# Nanobody variants against the putative mRNA interferase YoeB

The target is the putative mRNA interferase YoeB from Bacteroidales: MIYELEYTPEAEKDVKYLRKSGEKAAIVKLRKLLIELTEHPFTGTGHPKMLSGDRVGQWSRRITEKHRLVYLIDEKRMIVTIISASSHYGDK

The starting nanobody, numbered sequentially rather than by an antibody scheme, is: QVQLVESGGGVVQPGRSLRLSCAASGFTFSTYSMGWYRQAPGKQRELVARIDALFDIINYADSVKGRFTISRDNSKNTMYLQMNSLKPEDTAVYYCAAREFNDGGDNVEYWGQGTQVTVSS

This is the structural model for those sequences.
Amino acid sequence: MIYELEYTPEAEKDVKYLRKSGEKAAIVKLRKLLIELTEHPFTGTGHPKMLSGDRVGQWSRRITEKHRLVYLIDEKRMIVTIISASSHYGDK
Amino acid sequence: QVQLVESGGGVVQPGRSLRLSCAASGFTFSTYSMGWYRQAPGKQRELVARIDALFDIINYADSVKGRFTISRDNSKNTMYLQMNSLKPEDTAVYYCAAREFNDGGDNVEYWGQGTQVTVSS
């Protein structure tokens, strides 16, 4: 089963920021995580965790020590929606 | 307005090759997820190959891995599917598709008209 990736406008901005900031290690890891999500979205590297509270239904994985990937999985449509790929210092 | 036009289909013998093309217009080609899908008579449409918008991640259906190659040329706004070692099971109408996530949370899909590929001895 192969999932299709979709990116929110926030996720697109986050990726552009990572590339512009020279975060090469984060970009390399993010690419590997995205490949895993298309193949097996519930398992893989980066410590997949289901979020709680106002983020119930969302998942997260570690990109780096300070960067997190947040996404939604729609099994019926076979789509993974990438919500954000940032540190969000104000949130943590 | 997004438009997708497939070409390159035909009738070939098993073991032969075909190259499909999908000419796209009306969007910035590199900002869309692009893919090839196929539908045999009486069957559901299935993914064949896809290339991702932001990272160019390529996925293949298991049935075509090692035989088919997807690519795109952003300067020509064209996506390709090189199909080698064709089998009768590859007989289908092949569609190119483009997808973009919108602000309303719905994905918007665009499809071409399809091109027939028939593999028979």

All structures and effects on binding described here are computed predictions, not measurements.

Round 1. The edits are Leu54Val and Phe101Ile. In CDR2, Leu54 rests against the target's Tyr7, Glu12 and Val15; in CDR3, Phe101 covers target Glu6, Tyr7 and Thr8. The pair is predicted to be neutral, and the starting design remains the parent sequence. Val54 packs only against Tyr7 and Ile101 merely grazes the surface, while the binder's Phe55 gains contact with target Arg19, perhaps offsetting the losses.

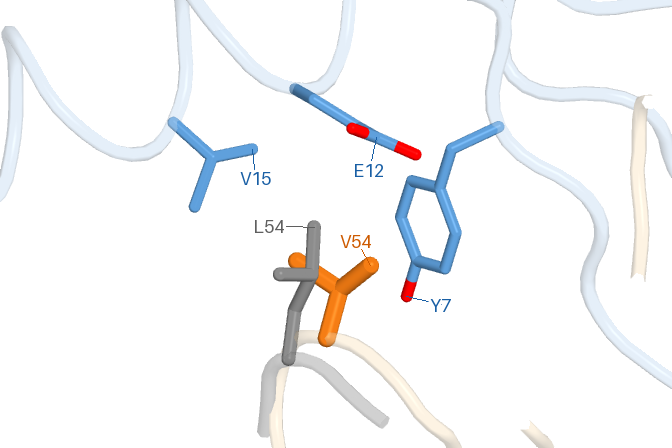
Leu54Val near target Tyr7, Glu12 and Val15, with the old side chain gray, the new one orange and target residues blue. The close-ups each come from a single predicted structure, whose polar contacts are dashed; the discussion ignores those that don't recur across predictions.

Round 2. Phe55Pro and Asp56Ser alter CDR2. Phe55 lies among the target's helical residues Val15, Leu30, Arg31 and Leu34, its backbone hydrogen-bonded to Arg31, which Asp56 only brushes. The calculation strongly disfavors the variant, and it is dropped. No reliable binding pose emerges. Proline may remove hydrophobic packing and distort the loop, though its effect cannot be separated from the serine's.

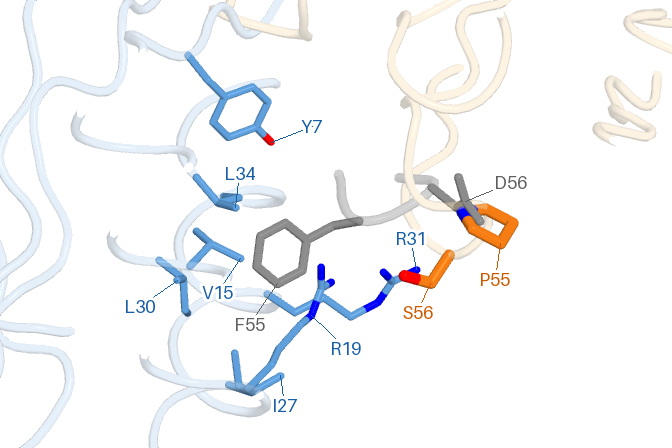
Phe55Pro and Asp56Ser laid onto the parent's pose, near target Val15, Leu30, Arg31 and Leu34.

Round 3. Glu100Arg reverses the charge of a CDR3 residue that has no lasting contact with the target. This variant is predicted to bind much more tightly and becomes the parent sequence. Arg100 forms a salt bridge with target Glu12, and among other gains the binder's Ser33 hydrogen-bonds to the backbone of target Leu5. Replacing a like charge with a complementary one near an acidic surface probably explains the benefit.

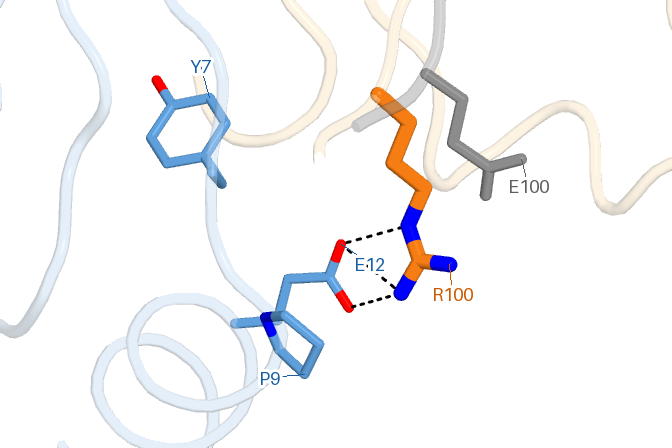
Glu100Arg with target Tyr7, Pro9 and Glu12.

Round 4. Phe55Met is paired with Arg99Tyr. Phe55 occupies the target's helical patch, now also touching Ile27, while Arg99 in CDR3 makes a salt bridge to target Glu4. The pair is predicted to be highly deleterious and is discarded. The model cannot place this nanobody with confidence; losing the aromatic ring, the charge or both could be responsible.

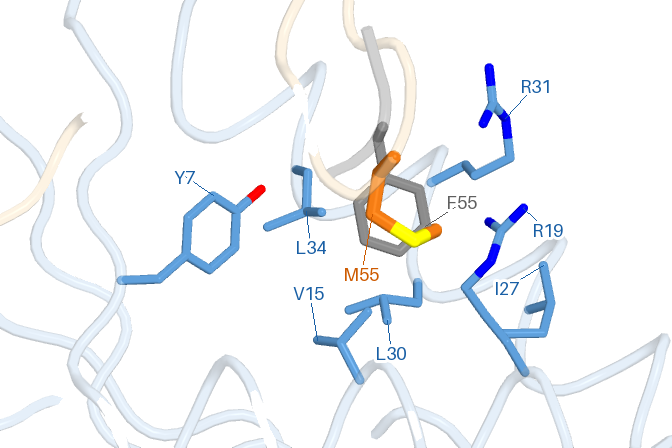
Phe55Met with target Val15, Ile27, Leu30, Arg31 and Leu34.

Round 5. Ser33Asn lengthens the CDR1 residue that hydrogen-bonds to the backbone of Leu5, in a target strand. The variant outperforms the parent sequence in silico and replaces it. Asn33 keeps that bond and adds one to target Glu4, although the binder's Asn107 loses hold of target Arg77. The amide seems to suit the site by reaching both the strand's backbone and a neighboring carboxylate.

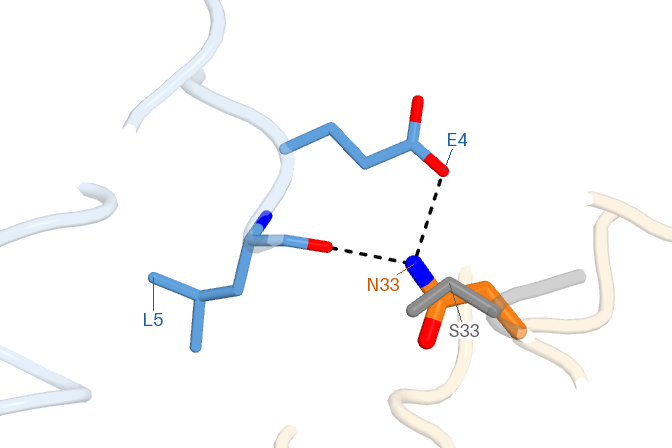
Ser33Asn beside target Glu4 and Leu5.

Round 6. Asn59Asp puts a charge on a CDR2 residue that touches target Ile2 and hydrogen-bonds to Thr38. Predicted binding is about the same, and the edit is not kept. Asp59 instead contacts target Met1 and bonds to its backbone, apparently an even trade.

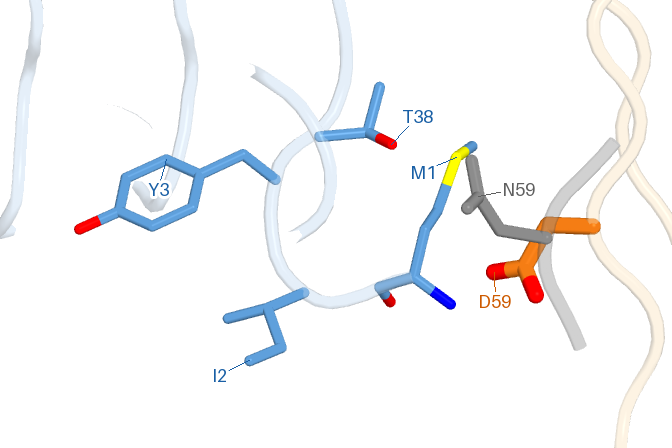
Asn59Asp with target Met1, Ile2, Tyr3 and Thr38.

Round 7. Arg50Gln accompanies Phe101Thr. Arg50 in CDR2 forms a salt bridge with target Glu4, and Phe101 spans target Glu6 through Pro9 as well as Thr81. By the model, the variant is far less likely to bind, so the parent sequence stands. Gln50 and Thr101 bond to the target backbone at Tyr3 and Tyr7, respectively, but the salt bridge, most of the ring's packing and Asn33's bond to Glu4 disappear. The new bonds seem poor compensation, though neither edit can be blamed alone.

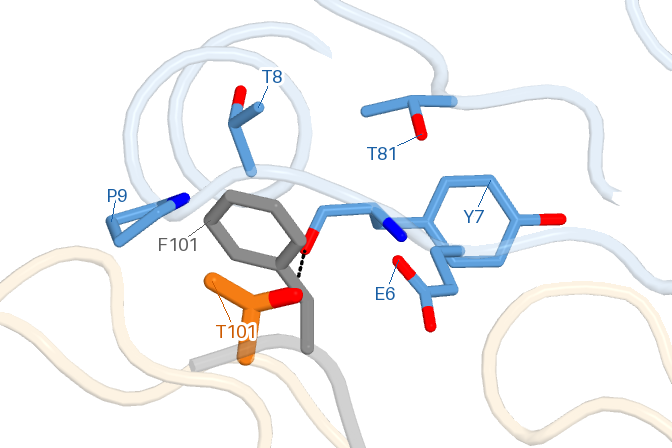
Phe101Thr with target Glu6, Tyr7, Thr8, Pro9 and Thr81.

Round 8. Leu54Tyr and Phe101Leu change the residues lying against target Tyr7, Glu12 and Val15 and along the Glu6 to Pro9 stretch. The calculation has no clear preference, and neither edit is retained. Tyr54 gives up Val15 but hydrogen-bonds to Glu12, while Leu101 holds only Glu6 and Thr8. Both positions appear to tolerate other side chains with substantial nonpolar surface.

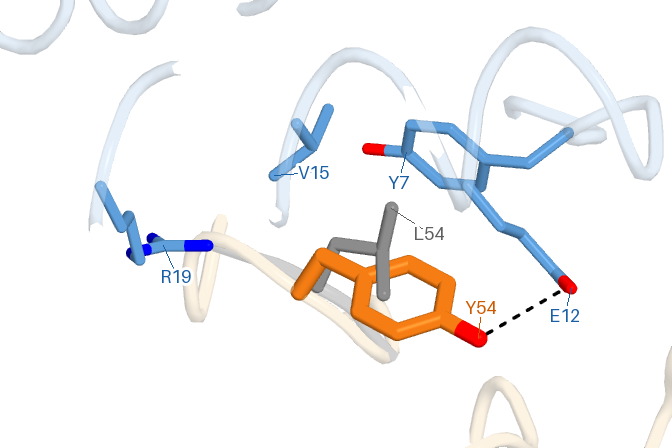
Leu54Tyr with target Tyr7, Glu12, Val15 and Arg19.

Round 9. Arg99Tyr now comes alone, replacing a salt-bridge partner of target Glu4. The nanobody is predicted to bind much more weakly, and the edit is rejected. Tyr99 still hydrogen-bonds to Glu4, but the binder's Asn33 and Asn59 lose their bonds to target Glu4 and Thr38. A neutral hydroxyl is probably no substitute for the positive charge here.

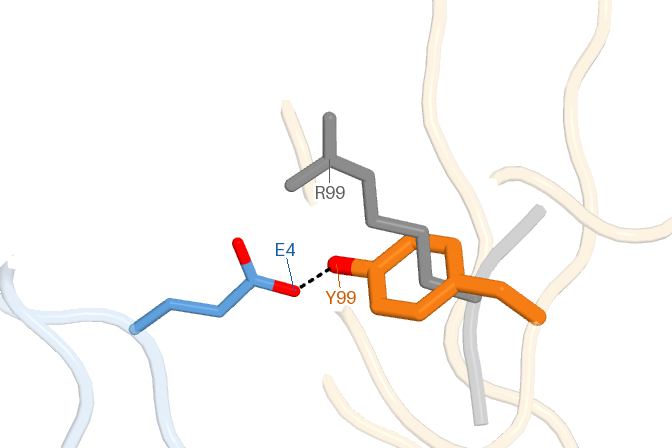
Arg99Tyr beside target Glu4.

Round 10. Asn33Trp places an indole where an amide bonds to target Glu4 and the Leu5 backbone. It underperforms by a wide margin in silico and is set aside. Trp33 leans on Glu4 but makes neither bond, and the binder also loses Arg50's salt bridge and Asn59's bond to target Thr38. The bulky ring likely disrupts the surrounding polar network.

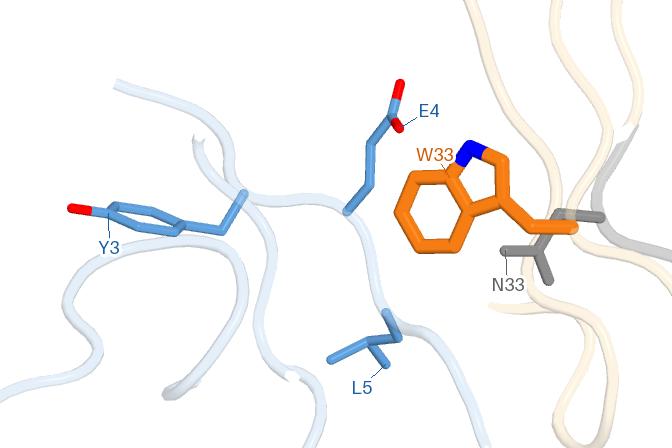
Asn33Trp with target Tyr3, Glu4 and Leu5.

Round 11. Arg50Phe replaces the CDR2 arginine that lies against target Glu4 and pairs with its charge. The edit is predicted to be neutral and is not carried forward. Phe50 still rests on Glu4, which loses its bond to the binder's Asn33 but gains one from framework Tyr37, along with contact from Leu47. These may make up for the missing salt bridge.

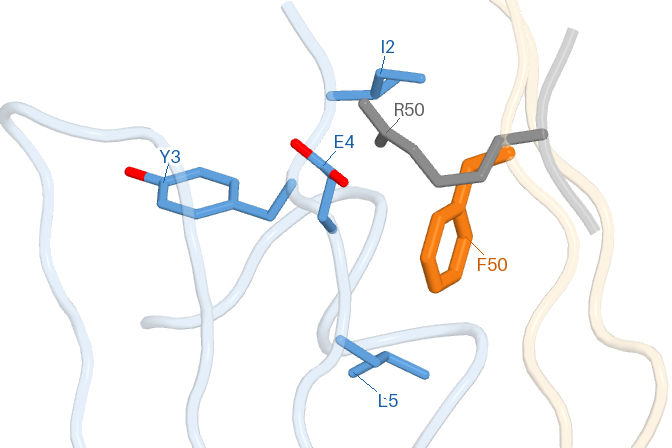
Arg50Phe with target Ile2, Tyr3, Glu4 and Leu5.

Round 12. Arg50Lys exchanges the same partner of target Glu4 for another cation. The calculation strongly disfavors it, and arginine stays. Lys50 preserves the salt bridge, touches target Ile2 and bonds to the Tyr3 backbone, while the binder's Phe101 slips off target Thr81. These contacts do not explain so large a drop, but charge alone is evidently not what position 50 needs.

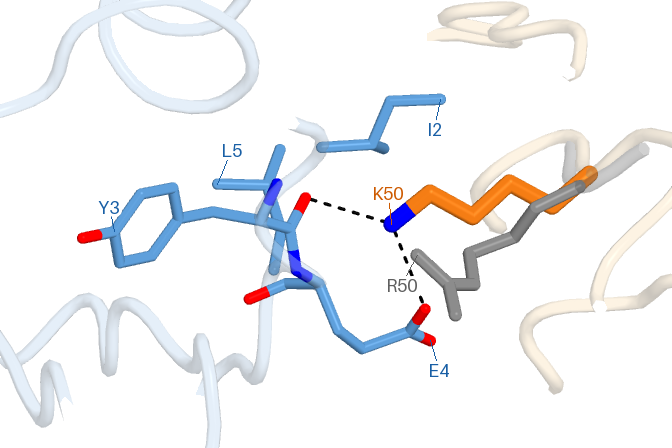
Arg50Lys with target Ile2, Tyr3, Glu4 and Leu5.

Round 13. Phe55Ile and Asn107His change the ring in the target's helical patch and a CDR3 residue hydrogen-bonded to target Glu6. The variant is predicted to bind more weakly and is not adopted. His107 bonds to Glu6 and target Arg77, whereas Ile55 keeps target Leu30 and Arg31 but loses Val15, Ile27 and Leu34. Incomplete filling of the patch is a plausible cause, although the histidine may contribute.

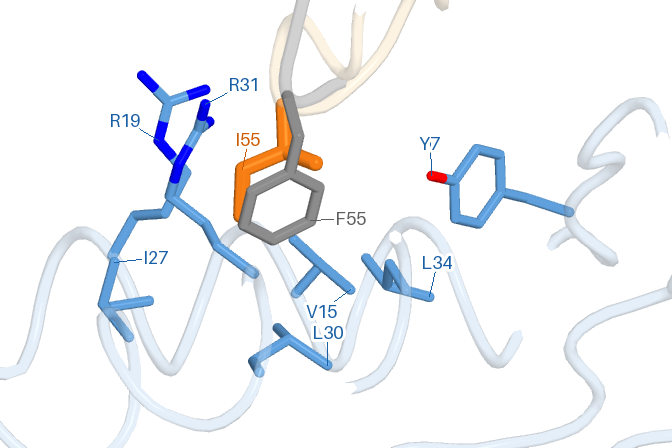
Phe55Ile with target Val15, Ile27, Leu30, Arg31 and Leu34.

Round 14. Asn59Gln extends the amide that meets target Ile2 and Thr38. The model finds it about as likely to bind, leaving the parent sequence unchanged. Gln59 retains Ile2 and moves its hydrogen bond to the target's Tyr3 backbone, again suggesting that this position has a choice of partners.

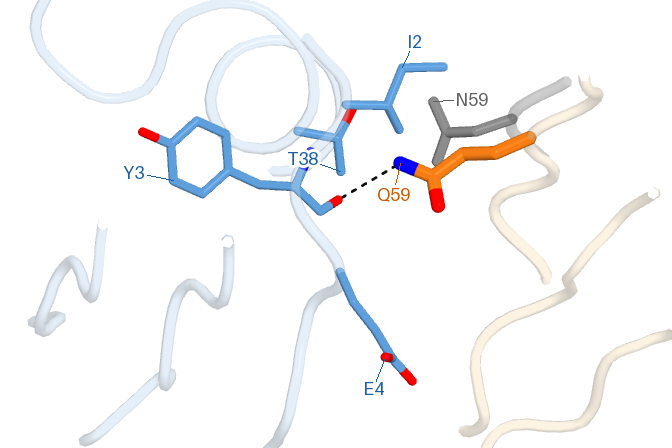
Asn59Gln with target Ile2, Tyr3, Glu4 and Thr38.

Round 15. Phe55Gln substitutes an amide for the ring lying among target Val15, Ile27, Leu30, Arg31 and Leu34. The predicted effect is severely deleterious, so phenylalanine remains. Gln55 hydrogen-bonds to target Arg19 but packs against only Val15 and Leu34, and the binder's Leu54 loses its backbone bond to Arg19. A polar group probably cannot repay the loss of broad hydrophobic contact.

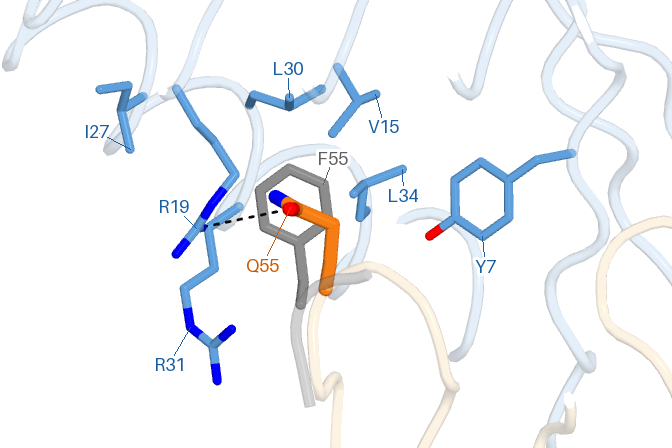
Phe55Gln with target Val15, Arg19, Ile27, Leu30, Arg31 and Leu34.

Round 16. Asp56Gly removes a side chain that only skims target Arg31. The two designs perform alike in silico, and the parent sequence is kept. Glycine makes equally marginal contact, suggesting that the aspartate contributes little and that proline was the likelier problem in round 2.

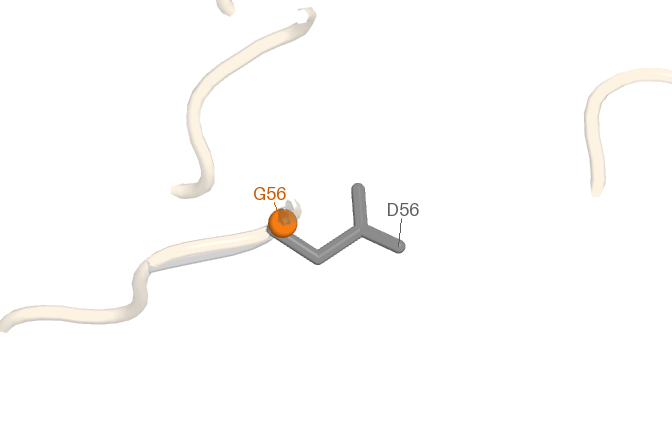
Asp56Gly, with no target residue near enough to be drawn.

Round 17. Leu54Asp and Phe101Asp put carboxylates at positions whose target contacts include Glu12 and Glu6, respectively. Much weaker binding is predicted, and both edits are dropped. There is no dependable pose to inspect, but charge repulsion and lost nonpolar packing are reasonable explanations at either site.

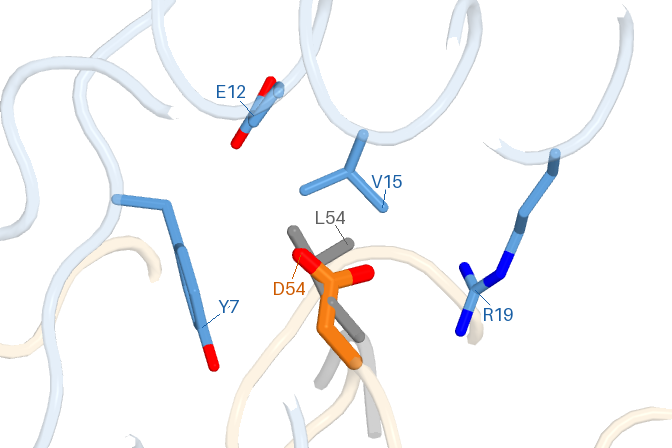
Leu54Asp laid onto the parent's pose, near target Tyr7, Glu12, Val15 and Arg19.

Round 18. Gly104Ser and Asn107Leu both fall in CDR3, where Gly104 has no persistent target contact and Asn107 hydrogen-bonds to target Glu6. The calculation favors the pair, giving a new parent sequence. Leu107 packs against Glu6, the binder's Asn33 shifts its bond from Glu4 to Glu6, and framework Tyr37 takes up Glu4. Ser104 remains out of steady contact. The gain may come from this reorganization or from serine restraining the loop; the edits are not tested apart.

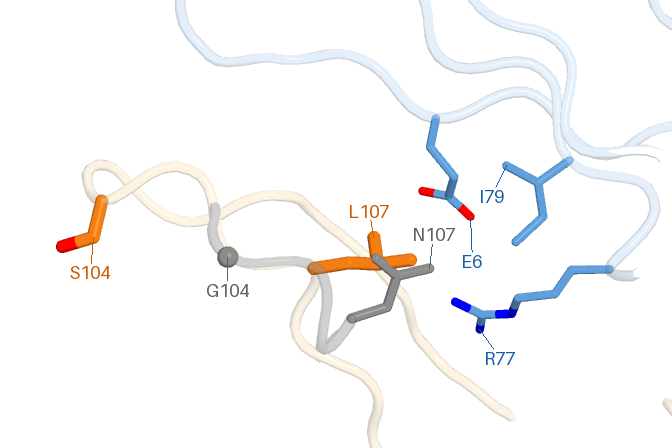
Asn107Leu and Gly104Ser with target Glu6, Arg77 and Ile79.

Round 19. Asp56Tyr and Ile57Trp enlarge adjacent CDR2 residues. Asp56 grazes target Arg31, while Ile57 sits against Arg31, Leu34 and Ile35. The model rates the variant far less likely to bind, and it is discarded. Tyr56 finds no stable partner, Trp57 trades Ile35 for target Leu5, and the binder's Phe55 loses target Leu30 and its backbone bond to Arg31. The added bulk may push Phe55 out of position.

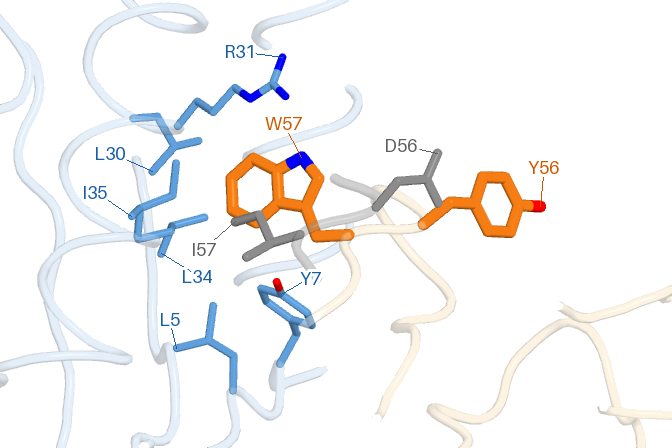
Ile57Trp and Asp56Tyr with target Leu5, Leu30, Arg31, Leu34 and Ile35.

The best design is that of round 18, carrying Ser33Asn, Glu100Arg, Gly104Ser and Asn107Leu. It is predicted to bind much more tightly than the starting nanobody, with a confidently modelled interface.

Its sequence is: QVQLVESGGGVVQPGRSLRLSCAASGFTFSTYNMGWYRQAPGKQRELVARIDALFDIINYADSVKGRFTISRDNSKNTMYLQMNSLKPEDTAVYYCAARRFNDSGDLVEYWGQGTQVTVSS

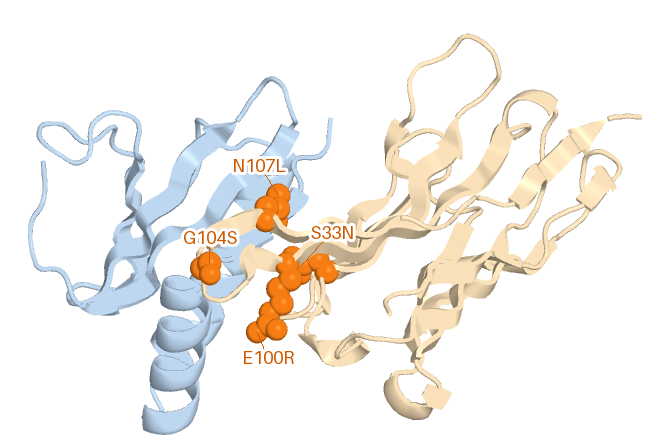
The final complex, with the target pale blue, the binder pale orange and side chains that differ from the start as orange spheres.

The predictions favor a binder that serves both an acidic and a hydrophobic surface of YoeB. On the acidic side, they favor Arg99 and Arg100 paired with target Glu4 and Glu12, and a compact hydrogen-bonding residue, Asn33, at the target's Leu5 backbone. Leu107 against target Glu6 is favored in combination with Ser104. Binder position 50 accepts arginine or phenylalanine but not lysine, so conserving charge is no guarantee.

On the target's helices, the model prefers the broad aromatic ring of the binder's Phe55, flanked by Leu54 and Ile57, while Phe101 covers the target around Tyr7. Binder positions 54 and 101 tolerate other largely nonpolar residues, 59 accepts related polar ones, and 56 can do without a side chain. The predictions argue against smaller or polar replacements for Phe55, tyrosine at 99, acids at 54 and 101 together, and bulky aromatics at 33 or jointly at 56 and 57.